# Fitting a nanobody to the strands and loops of HpaR

The target is HpaR, a protein from Paracoccaceae, and the sequence used here may be just one domain of it. The site is a patch of strands bordered by loops and a helix, with several prolines around its rim.

Target sequence: MGPFRDMLATSGVNEQKWRVLRVLQERGPLELSQVAAEAVLLLSSLTRMVGPMVDEGLISRMTPPEDRRKTIVAITPAGLALVNAHAAHSTAILGRIEAEFGRKRLEALLDLLEDLQKLDLRNGSTAASTRTKR

Starting nanobody (VHH): QVQLQESGGGLVQAGGSLRLSCAASGTISSTDPMGWYRQAPGKQREWVAGIFVEGTEFYADFVKGRFTISRDNAKNTVFLQMNSLKPEDTAVYYCNREGNSESEDDDPWGKGTQVTVSS

Predicted structure:
Amino acid sequence: MGPFRDMLATSGVNEQKWRVLRVLQERGPLELSQVAAEAVLLLSSLTRMVGPMVDEGLISRMTPPEDRRKTIVAITPAGLALVNAHAAHSTAILGRIEAEFGRKRLEALLDLLEDLQKLDLRNGSTAASTRTKR
Amino acid sequence: QVQLQESGGGLVQAGGSLRLSCAASGTISSTDPMGWYRQAPGKQREWVAGIFVEGTEFYADFVKGRFTISRDNAKNTVFLQMNSLKPEDTAVYYCNREGNSESEDDDPWGKGTQVTVSS
């Protein structure tokens, strides 16, 4: 439960950061408005995140002097390393959960969660996030 | 001490081509986004093109289609291939690192390289 609790405790801001890095990993450099749309973030929230993420070395940015609204961001090698390390850590935690919790019990839990999700997917707003429909 | 060295400029006739080079060193990392800028006499320095470390390129509207930016990350070198040159492209060309966070450092400019396009 400790590793699982650790994942949950970092889920808020860290999850938004991960979504940004994953979008950039998949798509390459993008304008902020496109990143916000694909990461399902308010543009204002993303704008506040960019400076700190650049300072951390996870992304880089380019802003043409003519139009600051056209800020383009890209993932750095350090950002890619962080995304890949997080993916490996999450996979390891899920593997330990399966080993200790039991595969059958875990599969039953996932089936129950899927049944819950089917109750009313319109409340989950498919227009807001297509990334969560899988 | 010197962190940016531009070269490759010269005198060329309208319609001609030049290839500029920029060697970066010191505090400018081989993973930083890089850009080309130009300044004609009596005018403000203007952005020309930029490139991210993975090679994605961006251009100011006035040069799209005529210029190509590229980079060699192993040598920390950025290039600007300039084709179909016009007299209005006459300027000193500079390279530099692209934008930082809100706590931006002042990056020094190099001496630049003169490009002169005659008709």
């Amino acid at each position: 439960m400790g590793p699982f609790r650790d994942m949950l405790a970092t889920s808020g801001v860290n999850e938004q950061k991960w979504r940004v890095l994953r979008v950039l990993q998949e798509r390459g450099p993008l304008e902020l408005s496109q990143v916000a749309a694909e990461a399902v973030l308010l543009l204002s929230s993303l704008t506040r995140m960019v400076g700190p993420m650049v300072d951390e070395g996870l992304i880089s940015r380019m802003t043409p002097p003519e139009d600051r609204r056209k800020t383009i961001v890209a993932i750095t090698p350090a950002g890619l390393a962080l995304v890949n390390a997080h993916a490996a850590h999450s996979t390891a935690i899920l593997g330990r959960i399966e080993a200790e919790f039991g595969r059958k019990r875990l599969e039953a839990l996932l089936d129950l969660l899927e049944d819950l999700q089917k109750l009313d997917l319109r409340n989950g707003s498919t227009a807001a996030s297509t990334r969560t429909k899988r | 001490q010197v962190q940016l060295q531009e070269s490759g400029g010269g005198l060329v006739q309208a319609g001609g081509s030049l290839r500029l080079s920029c060697a970066a060193s010191g505090t400018i990392s081989s993973t930083d986004p890089m850009g080309w800028y130009r300044q004609a006499p009596g005018k403000q320095r203007e952005w020309v093109a930029g490139i991210f470390v993975e090679g994605t390129e961006f251009y100011a509207d006035f040069v799209k289609g005529r210029f190509t930016i590229s980079r060699d990350n192993a040598k920390n070198t950025v290039f600007l291939q300039m084709n179909s040159l016009k007299p209005e492209d006459t300027a000193v060309y500079y390279c530099n690192r692209e934008g930082n966070s809100e706590s931006e450092d002042d990056d020094p400019w190099g001496k630049g390289t003169q490009v002169t396009v005659s008709s």

Both chains are numbered sequentially, without an antibody numbering scheme. All structures and binding effects here come from computation, not measurement.

At the start, the binder's F52, in CDR2, lies against the target's P29 and its strand residues S60, R61, M62, I72, V73 and A74. The binder's E54, T56 and F58 also meet the target's P29, while framework residue W47 rests on the target's P64 and P65. Each mutant is made from the best binder so far, called the parent, and compared with it.

## CDR3 and the strand surface

What happens when CDR3 takes E98A, N100D and S101Y?

Result: The set is predicted to be neutral, and the parent stays. Alanine meets the target's M62 as glutamate did. Position 100 trades a backbone hydrogen bond to the target's R61 for a salt bridge, and position 101 trades a hydrogen bond to the target's D55 for packing on its T63, P64 and P65. New contacts need not bring a net gain.

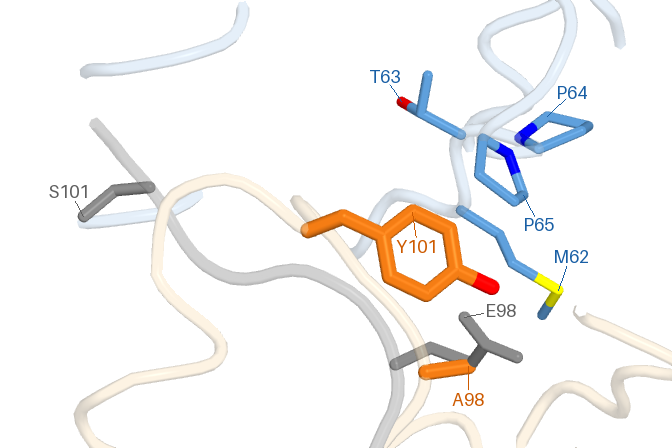
S101Y and E98A by the target's M62, T63, P64 and P65 (blue), with old side chains (gray) overlaid on the pose of the new ones (orange). In every panel, a dashed line is a polar contact in that particular model; a bond that most other predictions lack is treated as absent in the text.

How does F52T in CDR2 fare alongside G99K and S101R in CDR3?

Result: This mutant is expected to be a far weaker binder. It cannot be placed reliably on the target, so its contacts are unknown. Threonine probably cannot cover the strands as the phenyl ring does, though the added positive charges may also matter.

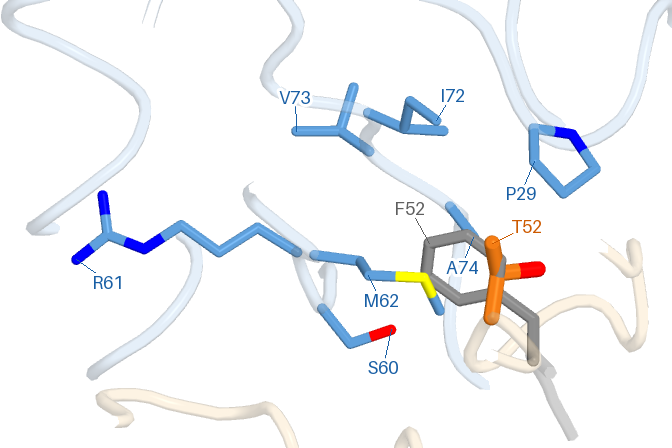
F52T laid onto the parent's pose, among the target's P29, S60 to M62 and I72 to A74.

What about T56W in CDR2, with S101M and S103G in CDR3?

Result: The mutant is inferior by the score, and its pose is uncertain. Tryptophan may be too bulky where threonine met the target's P29, and methionine lacks the hydroxyl that serine can offer the target's D55.

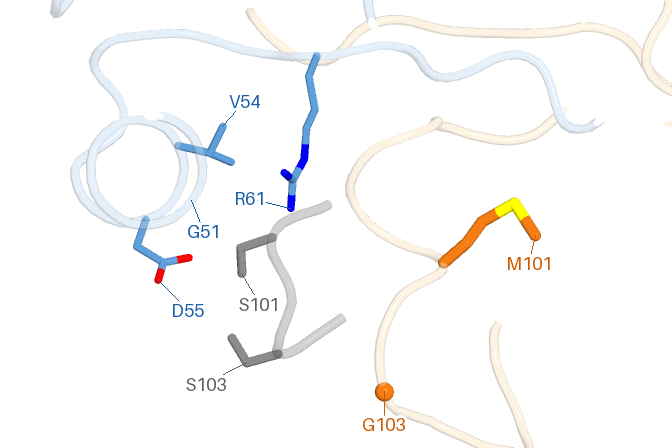
S101M and S103G on the parent's pose, near the target's V54, D55 and R61.

## CDR2 and the proline rim

What do V53Y in CDR2 and G99D and N100D in CDR3 do together?

Result: They are predicted to be advantageous, and this mutant becomes the parent. Valine only grazed the target's helix residue P77, whereas tyrosine packs against it. The new aspartates merely brush the target's V54 and R61. Aromatic rings stack well on proline, so Y53 is a plausible contributor, but its effect is not isolated.

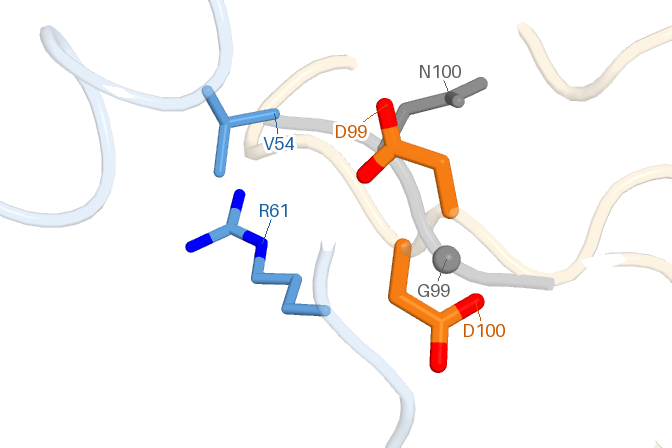
N100D and G99D beside the target's V54 and R61.

How does CDR2 respond to I51G, Y53L, E54I and F58L?

Result: The combination is predicted to be severely damaging, and no dependable pose emerges. It removes the ring on the target's P77 and the ring on its M62, P64 and I72. Leucine may be a poor substitute for these flat surfaces, and glycine could loosen the loop.

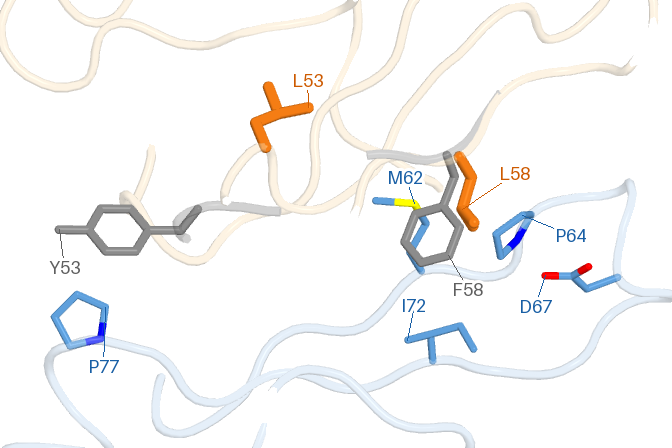
F58L and Y53L on the parent's pose, with the target's M62, P64, I72 and P77.

What follows from S30G in CDR1 with E57G and F58Y in CDR2?

Result: The mutant is superior by the score, and all three mutations carry forward. The ring at 58 keeps the target's M62 and I72 and exchanges its P64 for P29. Positions 30 and 57 make no lasting contact before or after, so any contribution from them is probably indirect.

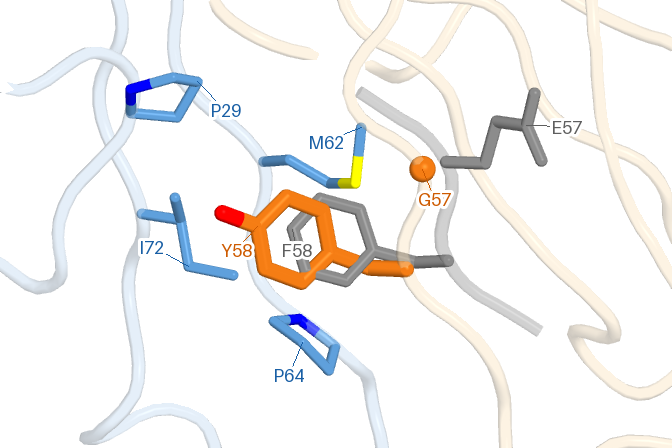
F58Y and E57G with the target's P29, M62, P64 and I72.

Does it matter if CDR2 takes E54D while CDR3 takes E98A and S103D?

Result: These mutations are predicted to be tolerated, without a gain, so the parent is kept. The shorter side chains at 54 and 98 still reach the target's P29 and M62, respectively, and position 103 stays free. The binder's Y58 loses contact with the target's M62 at no evident net cost.

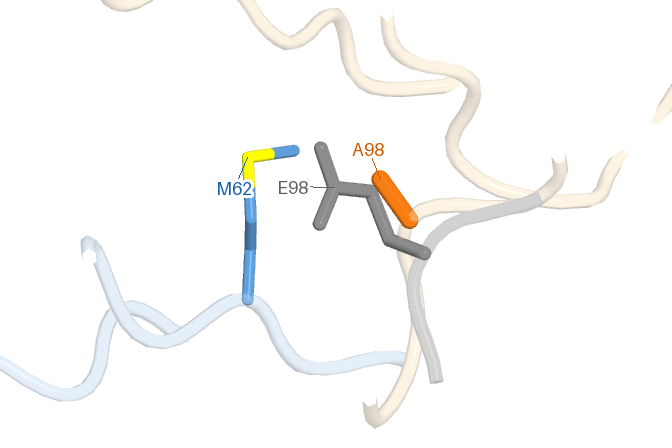
E98A next to the target's M62.

What is the effect of G50Y, F52A and T56L, all in CDR2?

Result: They are predicted to be strongly deleterious, leaving no trustworthy pose. Alanine removes the ring at the center of the site, while tyrosine adds bulk where glycine skimmed the target's M62. Either a cavity or crowding could be responsible.

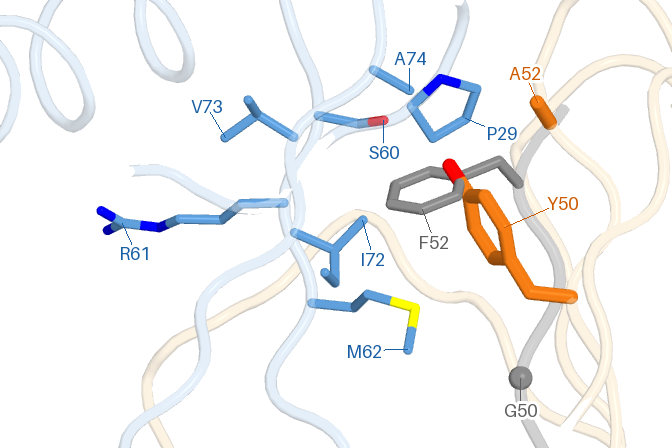
F52A and G50Y with the target's P29, S60 to M62 and I72 to A74.

How do T31G in CDR1, E54R and T56G in CDR2, and S101T in CDR3 compare with the parent?

Result: A weaker binder is expected. The glycines reduce threonine's packing on the target's P77 and P29 to glancing contact. Arginine also leaves the target's P29 and only brushes its I75 and L80, while position 101 remains marginal. Uncovering both prolines is a likely cost.

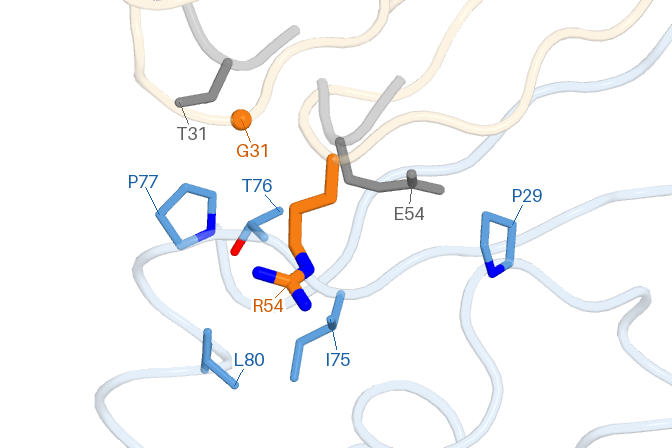
T31G and E54R near the target's P29, I75, P77 and L80.

## Around the target's R61, M62 and I72

What comes of Y53H and Y58W in CDR2, plus D100N in CDR3?

Result: The trio is predicted to be damaging. Histidine still sits on the target's P77, but tryptophan keeps only its I72, losing P29 and M62, so a larger ring does not guarantee more coverage. Position 100 also loses the backbone hydrogen bond that it makes to the target's R61 in this parent.

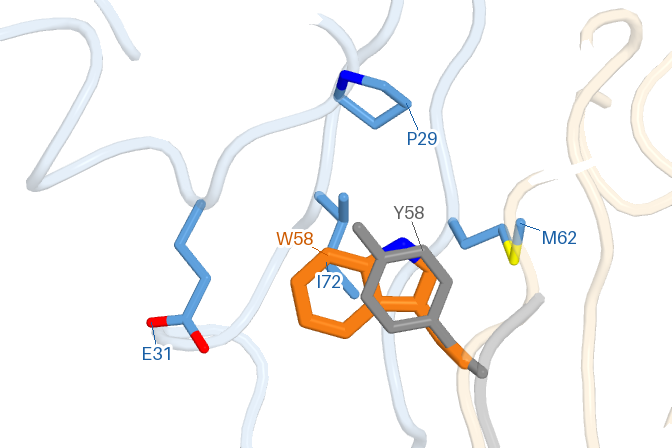
Y58W with the target's P29, E31, M62 and I72.

And if CDR3 receives D100G, S101R and S103D?

Result: The predicted effect is neutral, and the parent is retained. Glycine gives up the backbone hydrogen bond to the target's R61, and neither new charged residue finds a steady partner. That bond therefore appears dispensable.

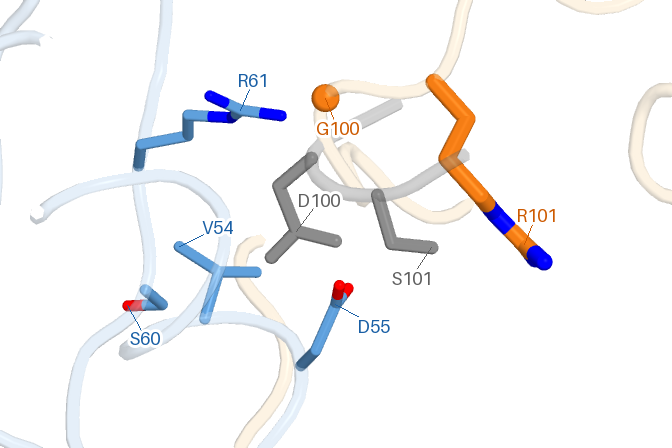
D100G and S101R near the target's V54, D55, S60 and R61.

Where does T31I in CDR1, with Y53F and Y58V in CDR2, leave the design?

Result: By the score, it is inferior. Positions 31 and 53 both stay on the target's P77, while valine keeps its M62 and I72 but shifts from P29 to P64. The binder's D100 even gains a salt bridge to the target's R61. Losing the ring at 58 may outweigh this, though the contacts do not settle it.

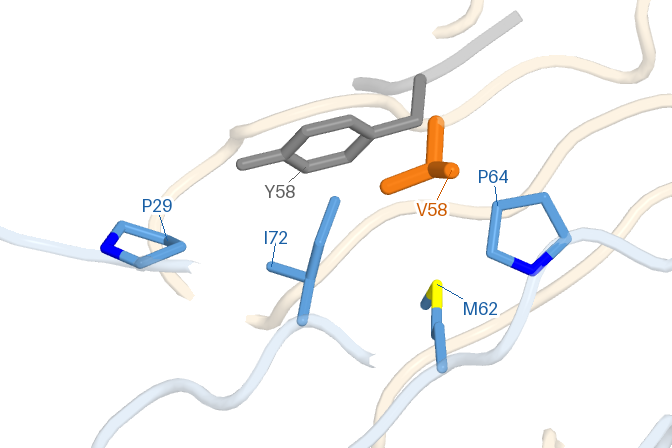
Y58V among the target's P29, M62, P64 and I72.

What happens with G50Q, T56V and Y58D in CDR2 and D100F in CDR3?

Result: This set is predicted to be highly deleterious, and its placement is unresolved. Aspartate would put a charge against the target's nonpolar P29, M62 and I72, where shedding water is costly. Glutamine may also overfill the space at 50.

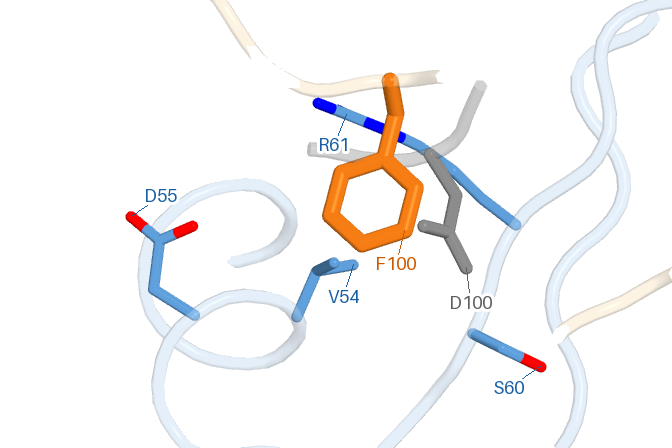
D100F on the parent's pose, beside the target's V54, D55, S60 and R61.

How does the binder handle P33Q, F52E and S101L, one in each CDR?

Result: Much weaker binding is predicted, with no reliable pose to inspect. Glutamate seems ill suited to the largely nonpolar strand surface that phenylalanine covered. The mutant also gives up the rigid proline that rested on the target's S60.

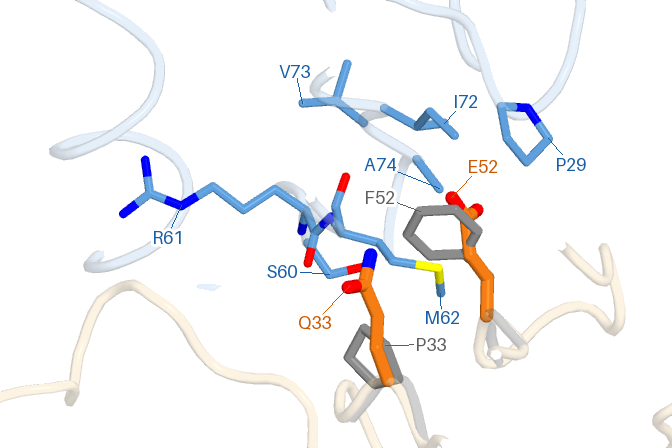
F52E and P33Q on the parent's pose, facing the target's P29, S60 to M62 and I72 to A74.

What do G50P, I51N and Y58L do to CDR2?

Result: The mutant is far inferior by the score, and its contacts cannot be assigned. Positions 50 and 51 hardly touched the target's M62, so proline and asparagine may act by distorting the backbone leading to the binder's F52. Leucine also removes the ring at 58.

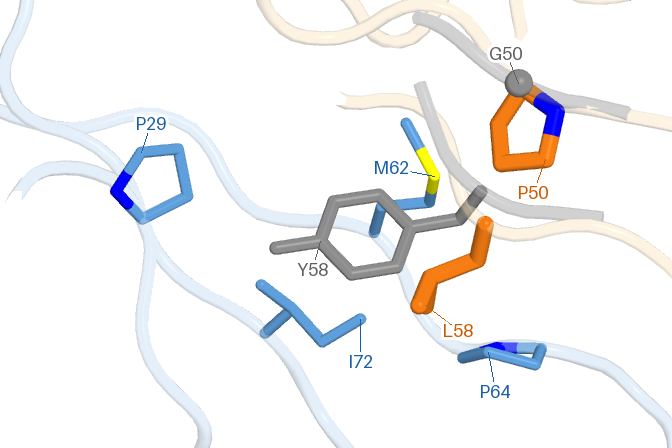
Y58L and G50P on the parent's pose, with the target's P29, M62, P64 and I72.

## CDR1 and its neighboring loops

What is the outcome of T31I in CDR1, Y53V in CDR2 and E104D in CDR3?

Result: The mutations are predicted to be very damaging. Isoleucine keeps the target's P77, but valine loses it and only grazes its I75. The binder's T56 also comes off the target's P29, while position 104 remains out of contact. This supports, without proving, a role for the ring at 53.

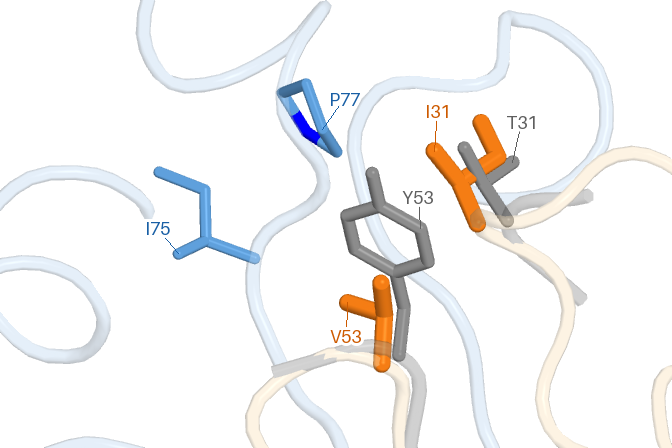
T31I and Y53V by the target's I75 and P77.

How does D32N in CDR1 combine with E98A, S101Y and S103D in CDR3?

Result: The combination is predicted to be beneficial and becomes the parent. Alanine preserves packing on the target's M62, and the other new residues have no steady partner. The binder's F52 loses the target's S60, and the binder's Y58 loses the target's M62. These contacts do not explain the gain. Only D32N has not already appeared in a neutral mutant, but it is not tested alone.

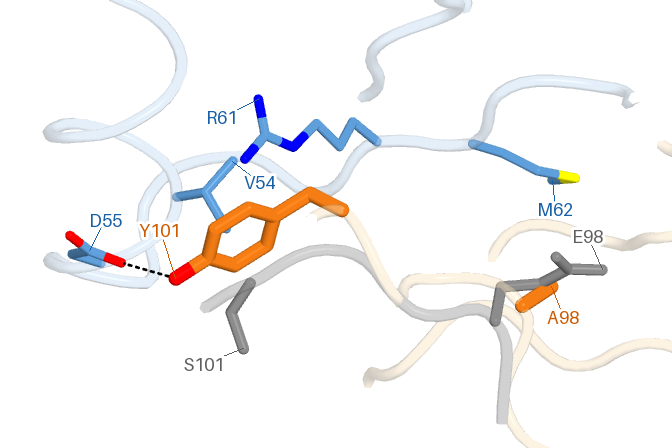
E98A and S101Y with the target's V54, D55, R61 and M62.

What about P33V in CDR1, F52Y and Y53S in CDR2, and Y101L in CDR3?

Result: A far weaker binder is expected, and no convincing pose is found. Even an added hydroxyl at 52 may fit the strands poorly, but losing the proline on the target's S60 or the ring on its P77 could matter as much.

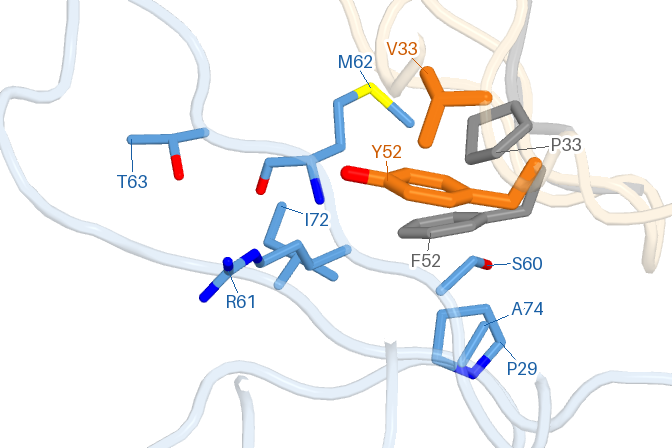
F52Y and P33V on the parent's pose, near the target's P29, S60 to T63, I72 and A74.

## The whole interface

The best design carries S30G, D32N, V53Y, E57G, F58Y, E98A, G99D, N100D, S101Y and S103D. It is far superior to the starting nanobody by the score, and its interface is predicted with confidence.

Final sequence: QVQLQESGGGLVQAGGSLRLSCAASGTISGTNPMGWYRQAPGKQREWVAGIFYEGTGYYADFVKGRFTISRDNAKNTVFLQMNSLKPEDTAVYYCNRADDYEDEDDDPWGKGTQVTVSS

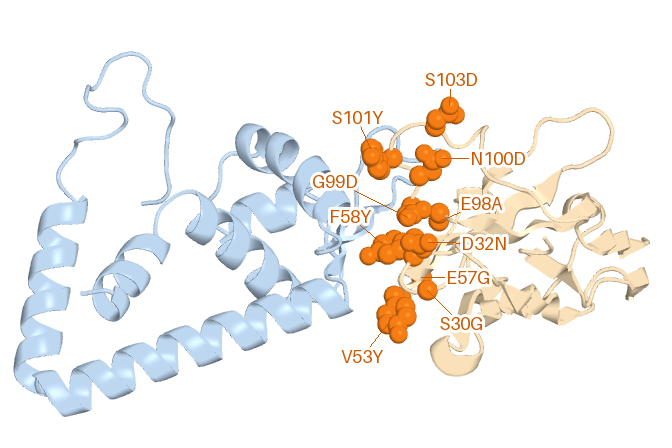
The final complex, with the target pale blue, the binder pale orange and side chains that differ from the start as orange spheres.

The predictions favor a binder that covers HpaR's strands and nearby prolines with rings. Because mutations always come in groups, each positional preference is an inference. The center is phenylalanine at 52, spanning the target's P29, R61, M62 and I72 to A74. Tyrosines flank it, at 53 on the target's P77 and at 58 on its I72.

Around them, the favored binder keeps T31 on the target's P77, P33 on its S60, and E54 and T56 on its P29. Alanine at 98 is enough to meet the target's M62. In the unmutated framework, W47 covers the target's P64 and P65, and D61 makes a backbone hydrogen bond to the target's E66 despite their like charges.

The predictions disfavor replacing the binder's F52, G50, P33 or T56, and putting nonaromatic residues at 53 or 58, since every mutant that does so falls behind its parent. CDR3 accepts much more variety, and a salt bridge from it to the target's R61 does not appear to make up for poorer packing in CDR2.